Interviewer: The target is a transposase-like protein from Burkholderiales: MNATTVAVDLAKSVFQVAEADAQGRITNSHRLTRTQFERFFANRQVDRVVMEACGSAHHWARSLTGRGLPVRLLPPAHVRRYCLRNKTDAADCAALLEAHRNPKIRDVRIKSVEQQAL

The starting antibody Fv, numbered sequentially along each chain, is: VH: QVQLVQSGAEVKETGESLNISCKVSGNSSTRHWMSWVRQMPGNGLEWMGRIYLRDSDTNYRPSFQGHVTISADKSTSTAYLQWRSLKASDTAMYYCARTERIRDPKNKLLGSFLIWGQGTMVTVSS VL: EIVMTQSPLTLPVTPGAPASISCRSSQSLLDGFGITPVDWYLQKPGQSPQLLIYLVSNRASGVPDRFSGSGSGTDFTLKISRVEAEDVGVYYCMQAGLYKDFGQGTRLEIK

In silico complex, binder last:
Amino acid sequence: MNATTVAVDLAKSVFQVAEADAQGRITNSHRLTRTQFERFFANRQVDRVVMEACGSAHHWARSLTGRGLPVRLLPPAHVRRYCLRNKTDAADCAALLEAHRNPKIRDVRIKSVEQQAL
Amino acid sequence: QVQLVQSGAEVKETGESLNISCKVSGNSSTRHWMSWVRQMPGNGLEWMGRIYLRDSDTNYRPSFQGHVTISADKSTSTAYLQWRSLKASDTAMYYCARTERIRDPKNKLLGSFLIWGQGTMVTVSS
Amino acid sequence: EIVMTQSPLTLPVTPGAPASISCRSSQSLLDGFGITPVDWYLQKPGQSPQLLIYLVSNRASGVPDRFSGSGSGTDFTLKISRVEAEDVGVYYCMQAGLYKDFGQGTRLEIK
């Protein structure tokens, strides 16, 4: 059983993806197109997908959750506490993984299209 | 083969509590969402919410939020639907259903209910 | 919440005749990956629902090829090329996004 947490940092045209082991250590990193991102999950055992609850994250979270992937949205303020000084996409995935491991951080509820418009 | 086996029919009175169950039998990974679906007499299907068996992450349809509680015991691969205080309007057939995630690259995604429980009839009288 | 509207709600069909059931969503169902997650389910009398069609047009395992699905945008159709007695039951479309929203159902009857 390959238990894997997958952190996803969303950019306009690129998906920065980091896989982590049970200890939260990054084992692989990827820079994916949308099509590659979709196929990334088709052949993998994934315990949790983690994203920052910002901008477009609710849109992608709705799509992934509807397709059966276990998505967790993390509050931006809490993720920011783990950010390294260098604000690369890979560093953002590392911050997501660190925040995910903190049991005191509560998830942000994934909003419907209707809820997000309010 | 994987099966969803639900607890038996219930006849209750308004104000009583109730807990019905849905157990996965056979080869049972906990990496699945289990949903509850209500069917009131003479009516269609209504999705109520879901729980991820591995960690009990729970999502409710907003209209059911606060009216029922969905829970799970991952050690027994069992999901539960619970009422603190039943109303006559809770009279319905309740199904559990499981979404599948196929690893086959040709199947891009599955949010579909491939496996259904047999249903639990709940009758609430005043 | 996405409203899935089926028509007709009751469909009497002569054995051997074709049948067609319409389902319309209140908004586009195209997701961020360009996929439209629309399913069709059949609930035969006294049984649990069963999956017939997933992702608009793909038949589930064991579903006869007389069943077909089509559609795009907000309009979706289930067709049965030749109705048999075993096809009696209630047909539901469903959008399989974040929440699952069923249509109100179409009761297929043999007349």

Designer: All structures and binding effects here are computed estimates, untested by experiment.

Interviewer: If a candidate with heavy p.Tyr52Trp and p.Gly111Leu were made, would it lose grip on the target?

Designer: Yes, its predicted grip loosens sharply. In the parent, heavy Tyr52 in CDR-H2 rests on target Pro70, and heavy Gly111 in CDR-H3 grazes target Gly66 and Arg67. The candidate has no reliable bound arrangement. Either larger side chain might crowd the interface.

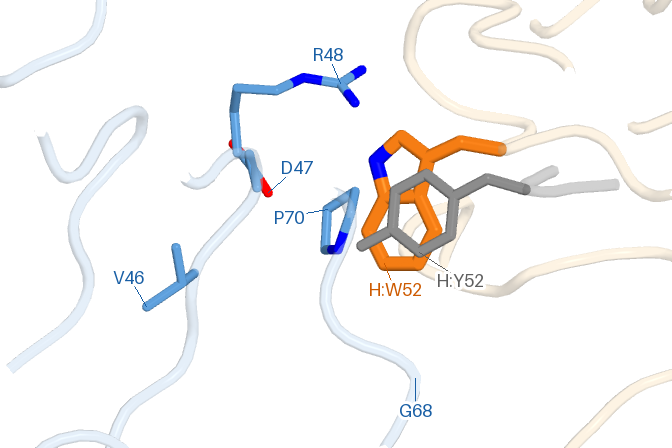
Heavy p.Tyr52Trp near target Asp47 and Pro70, with the old side chain gray, the new one orange and target residues blue. Only one of the repeated predictions is pictured each time, with dashes for its possible hydrogen bonds; some don't hold up in repeat predictions, and the text doesn't count them.

Interviewer: How would you characterise the impact of heavy p.Arg101Gly on the bound state?

Designer: The modelled bound state is destabilised. This CDR-H3 arginine hydrogen-bonds to the backbone of target Phe41 and Arg44 and lies against Leu69. Glycine leaves the pose uncertain, probably because it removes that reach and makes the loop more flexible.

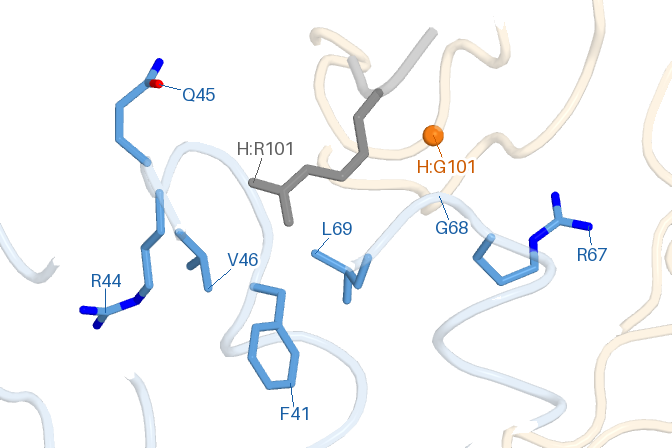
Heavy p.Arg101Gly near target Phe41, Arg44 and Leu69.

Interviewer: Is a candidate with heavy p.Arg103Lys and light p.Leu98Ile a poorer binder than the parent?

Designer: Yes, a much poorer one is predicted. Heavy Arg103 only brushes target Ala42 and Asn43, while light Leu98 in CDR-L3 nestles against target Arg62, Thr65 and Ile110. Both substitutions are conservative, yet no dependable pose emerges, and I can't separate their effects.

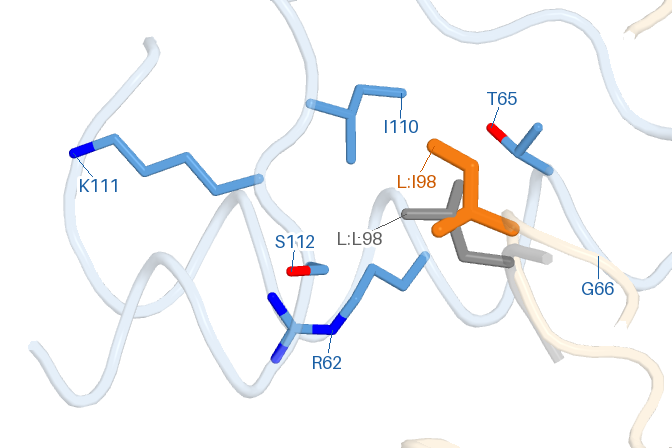
Light p.Leu98Ile near target Arg62, Thr65 and Ile110.

Interviewer: Would heavy p.Arg54Met with light p.Phe33His weaken the grip?

Designer: Yes, greatly, by prediction. Heavy Arg54 in CDR-H2 forms a salt bridge with target Asp47. Light Phe33 in CDR-L1 sits among target Phe37, Glu38, Trp60, Ser63, Leu64 and Arg67. The pair removes a charge and makes that ring polar, but without a trustworthy pose neither can be singled out.

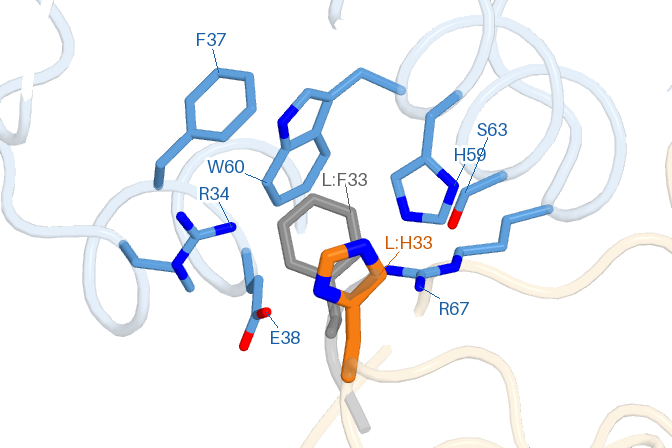
Light p.Phe33His near target Phe37, Trp60 and Arg67.

Interviewer: What does light p.Phe33Ile do to the bound state?

Designer: It is predicted to destabilise it, and the antibody's placement becomes unclear. Isoleucine is hydrophobic too, so I infer that this helical pocket prefers a flat ring to a branched side chain.

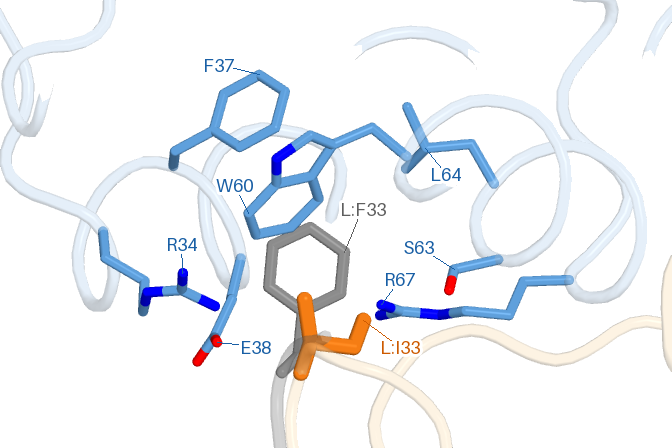
Light p.Phe33Ile near target Phe37, Trp60 and Leu64.

Interviewer: Is the heavy p.Asp57Thr candidate a poorer binder?

Designer: No, it is modelled as about equivalent. In CDR-H2, a salt bridge to target Arg48 becomes a hydrogen bond, while an acidic group near target Asp107 disappears. Lost attraction and relieved repulsion may cancel. The parent stays.

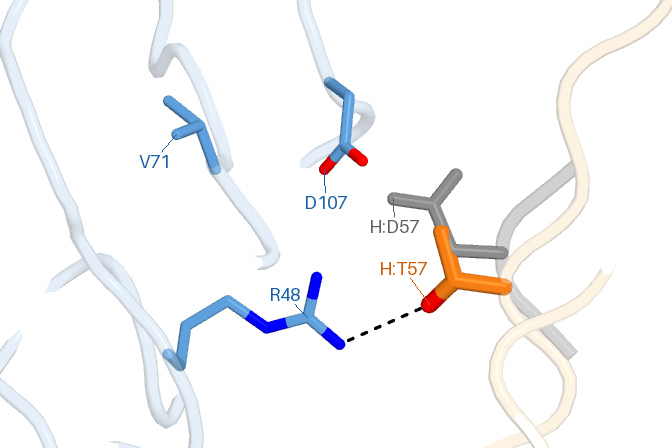
Heavy p.Asp57Thr near target Arg48 and Asp107.

Interviewer: Would heavy p.Gly111Tyr with light p.Gln27Val cost any grip?

Designer: Yes, a great deal is expected to go, and no convincing pose remains. Light Gln27 in CDR-L1 only skims target Val113. Both candidates enlarging heavy Gly111 fare badly, suggesting little room beside target Gly66 and Arg67, though each carries another substitution.

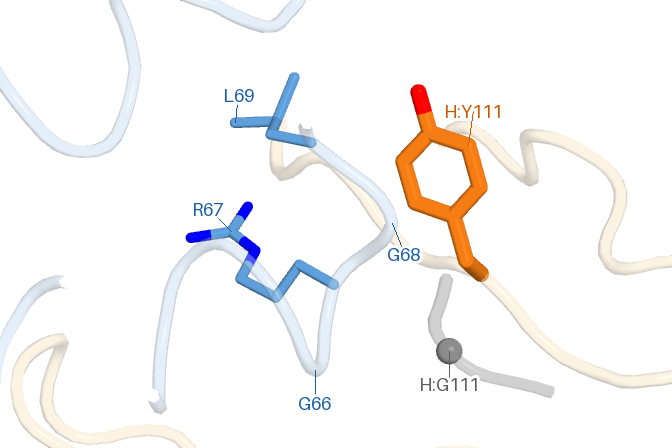
Heavy p.Gly111Tyr near target Gly66 and Arg67.

Interviewer: How does light p.Gly32Ala affect the bound state?

Designer: The computed bound state is stabilised. This CDR-L1 position keeps its backbone hydrogen bonds to target Arg34 and Ser63, and the new methyl group meets His59 and Trp60, plausibly filling a small gap. Heavy Leu109 also gains contact with target Phe41 and takes over Leu69 from heavy Arg101. This becomes the parent.

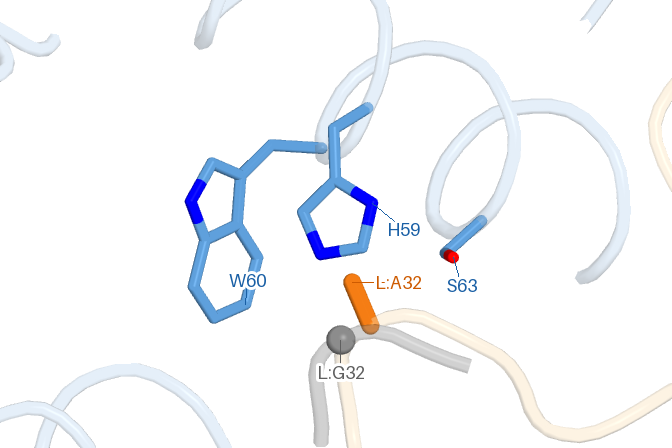
Light p.Gly32Ala near target His59, Trp60 and Ser63.

Interviewer: Does light p.Gly97Tyr make a poorer binder?

Designer: Yes, far poorer in the prediction. This CDR-L3 glycine lightly touches target Arg62 and Gly66, and tyrosine gives no credible pose. The ring may not fit, or the loop may need glycine's backbone freedom.

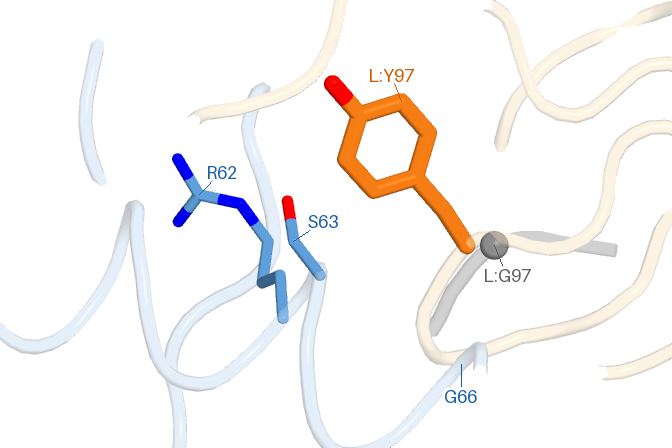
Light p.Gly97Tyr near target Arg62 and Gly66.

Interviewer: If heavy p.Leu110Gln were made, would it lose grip?

Designer: No, its grip is predicted to tighten. Either residue only grazes target Arg67, so direct contacts don't explain it. The effect may be indirect, through CDR-H3: heavy Arg101 now lies against target Arg67, Gly68 and Leu69, while heavy Leu109 releases target Phe41 and Leu69. The substitution is carried forward.

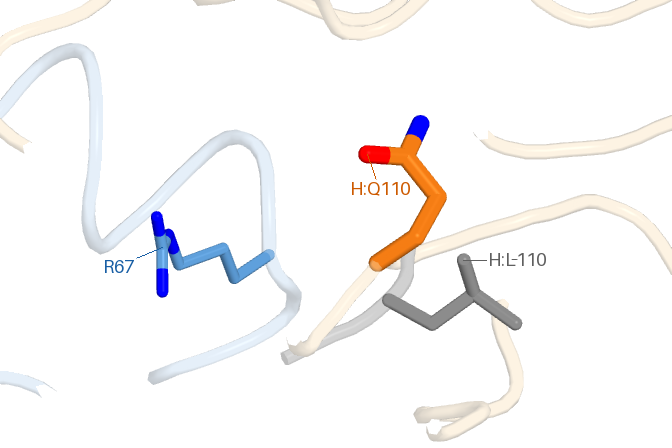
Heavy p.Leu110Gln near target Arg67.

Interviewer: What is the impact of light p.Leu98His on the bound state?

Designer: It is essentially unaltered in the model. Histidine keeps leucine's contacts with target Arg62 and Ile110 and trades Ser112 for Thr65, while heavy Arg103 settles against target Ala42. The site seems to tolerate some polarity, but the parent keeps leucine.

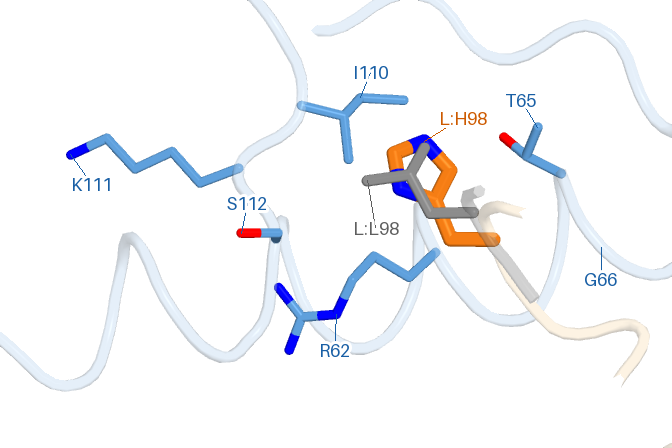
Light p.Leu98His near target Arg62, Thr65 and Ile110.

Interviewer: Is the heavy p.Lys108His candidate a poorer binder?

Designer: No, it is expected to be comparable. In CDR-H3, lysine's salt bridge with target Glu38 fades to a glancing contact, and heavy Trp33 slips off target Pro70. That bridge apparently adds little, as is common when water competes for the charges. The parent is unchanged.

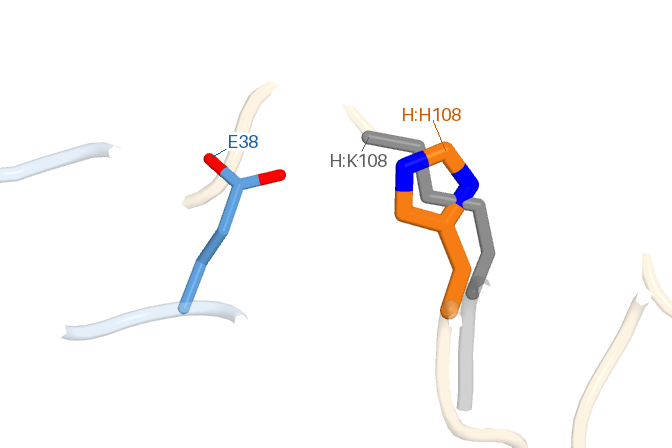
Heavy p.Lys108His near target Glu38.

Interviewer: Would light p.Phe33His on its own loosen the grip?

Designer: No, the predicted grip stays about the same. Histidine still lies against target Trp60 and Ser63, adds His59, and hydrogen-bonds to Arg34 and the backbone of His59 and Trp60. That may offset losing phenylalanine's broader packing, along with the salt bridges from heavy Lys108 to target Glu38 and light Asp31 to target Arg67. Phenylalanine stays. The parent has changed since the pairing with heavy p.Arg54Met, so this doesn't convict methionine.

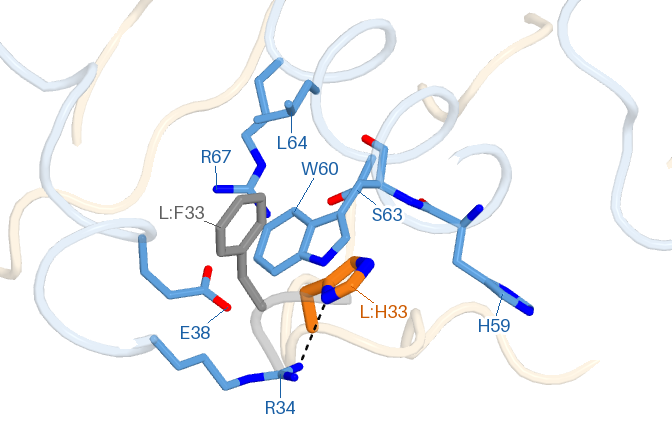
Light p.Phe33His near target Arg34, His59 and Trp60.

Interviewer: How would you characterise heavy p.Arg54Leu together with light p.Ile35Leu?

Designer: They stabilise the modelled bound state. Heavy Leu54 still rests on target Asp47, without the salt bridge. Light residue 35, in CDR-L1, eases off target Arg67 and just brushes it and Glu38. Heavy Arg31 gains target Val46, while heavy Arg101 leaves target Arg67. These contacts give no clear cause, and neither substitution gets sole credit. Both enter the parent.

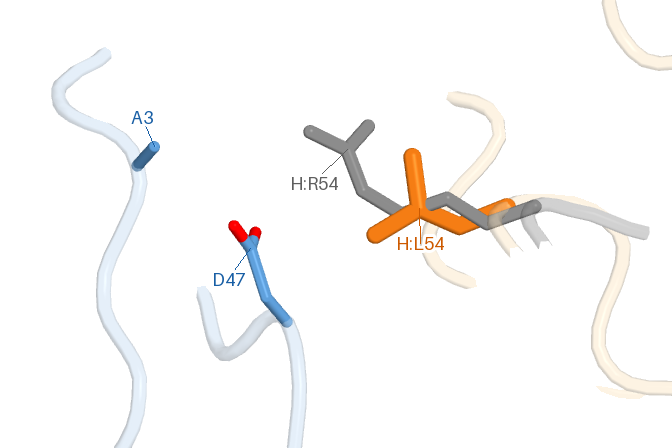
Heavy p.Arg54Leu near target Ala3 and Asp47.

Interviewer: Do heavy p.Gln110Leu and light p.Ala96Asn make a poorer binder?

Designer: Yes, a poorer one is predicted. Before and after, heavy residue 110 only skims target Arg67, and light residue 96, in CDR-L3, skims target Gly66. Heavy Arg101 gains a hydrogen bond to the target Arg44 backbone and heavy Leu109 regains target Leu69, so contacts don't explain the decline. It fits the earlier preference for glutamine, though asparagine may contribute.

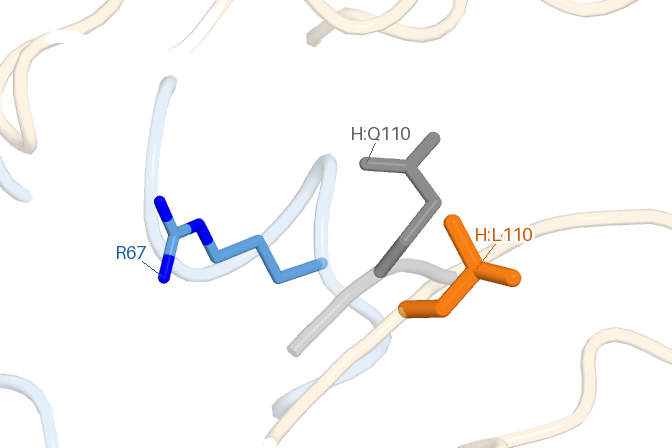
Heavy p.Gln110Leu near target Arg67.

Interviewer: Would light p.Leu35Val with p.Tyr99Gly lose grip?

Designer: No, the computed grip holds about level. Valine grazes target Glu38 and Arg67 as leucine does, and glycine drops tyrosine's faint CDR-L3 contact with target Ser112 and Gln115. Heavy Arg101 gains target Arg67 and hydrogen bonds to the Phe41 and Arg44 backbone, perhaps balancing heavy Arg31 leaving target Val46 and light Glu1 leaving target Glu114. The parent stands.

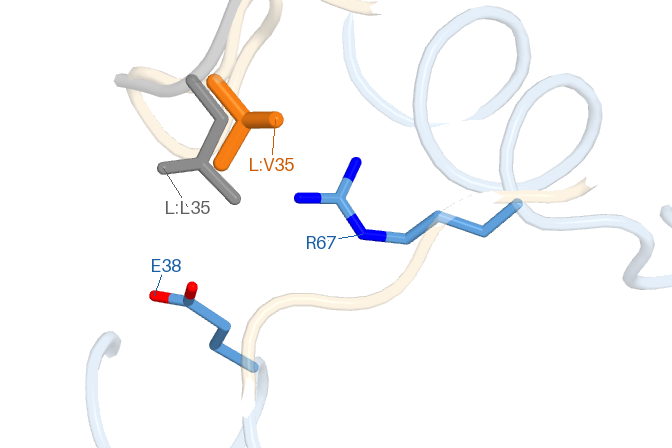
Light p.Leu35Val near target Glu38 and Arg67.

Interviewer: Which design is best overall?

Designer: The one carrying heavy p.Arg54Leu and p.Leu110Gln with light p.Gly32Ala and p.Ile35Leu. It is predicted to bind far better than the start, with a confidently modelled interface: VH: QVQLVQSGAEVKETGESLNISCKVSGNSSTRHWMSWVRQMPGNGLEWMGRIYLLDSDTNYRPSFQGHVTISADKSTSTAYLQWRSLKASDTAMYYCARTERIRDPKNKLQGSFLIWGQGTMVTVSS VL: EIVMTQSPLTLPVTPGAPASISCRSSQSLLDAFGLTPVDWYLQKPGQSPQLLIYLVSNRASGVPDRFSGSGSGTDFTLKISRVEAEDVGVYYCMQAGLYKDFGQGTRLEIK

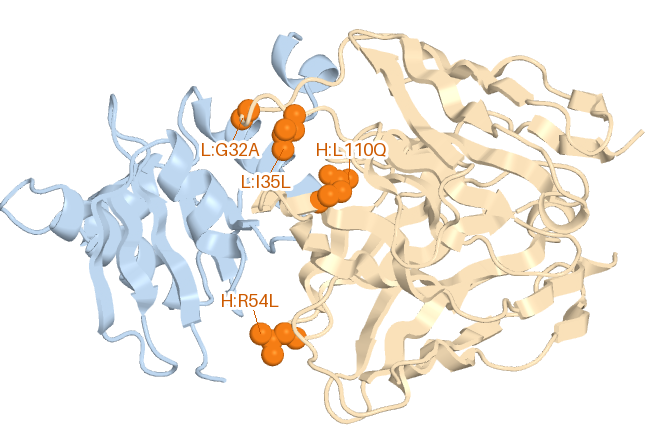
The final complex, with the target pale blue, the binder pale orange and side chains differing from the start as orange spheres.

Interviewer: What does this target want from a binder?

Designer: On the light chain, the predictions favor alanine at 32 against target His59 and Trp60, a flat ring at 33 in the neighbouring pocket, and leucine or histidine at 98 against target Arg62 and Ile110. On the heavy chain, they favor arginine at 101 along target Gly68 and Leu69, and glutamine over leucine at 110.

The best model also keeps heavy Trp33 and Tyr52 on target Pro70. It pairs heavy Arg31 with target Asp47, heavy Asp55 and Asp57 with target Arg48, and light Asp31 with target Arg67, though charges at heavy 54, 57 and 108 appear dispensable.

The predictions argue against glycine at heavy 101, isoleucine at light 33 and tyrosine at light 97. Bulk at heavy 111 also looks risky, although it is never tried alone.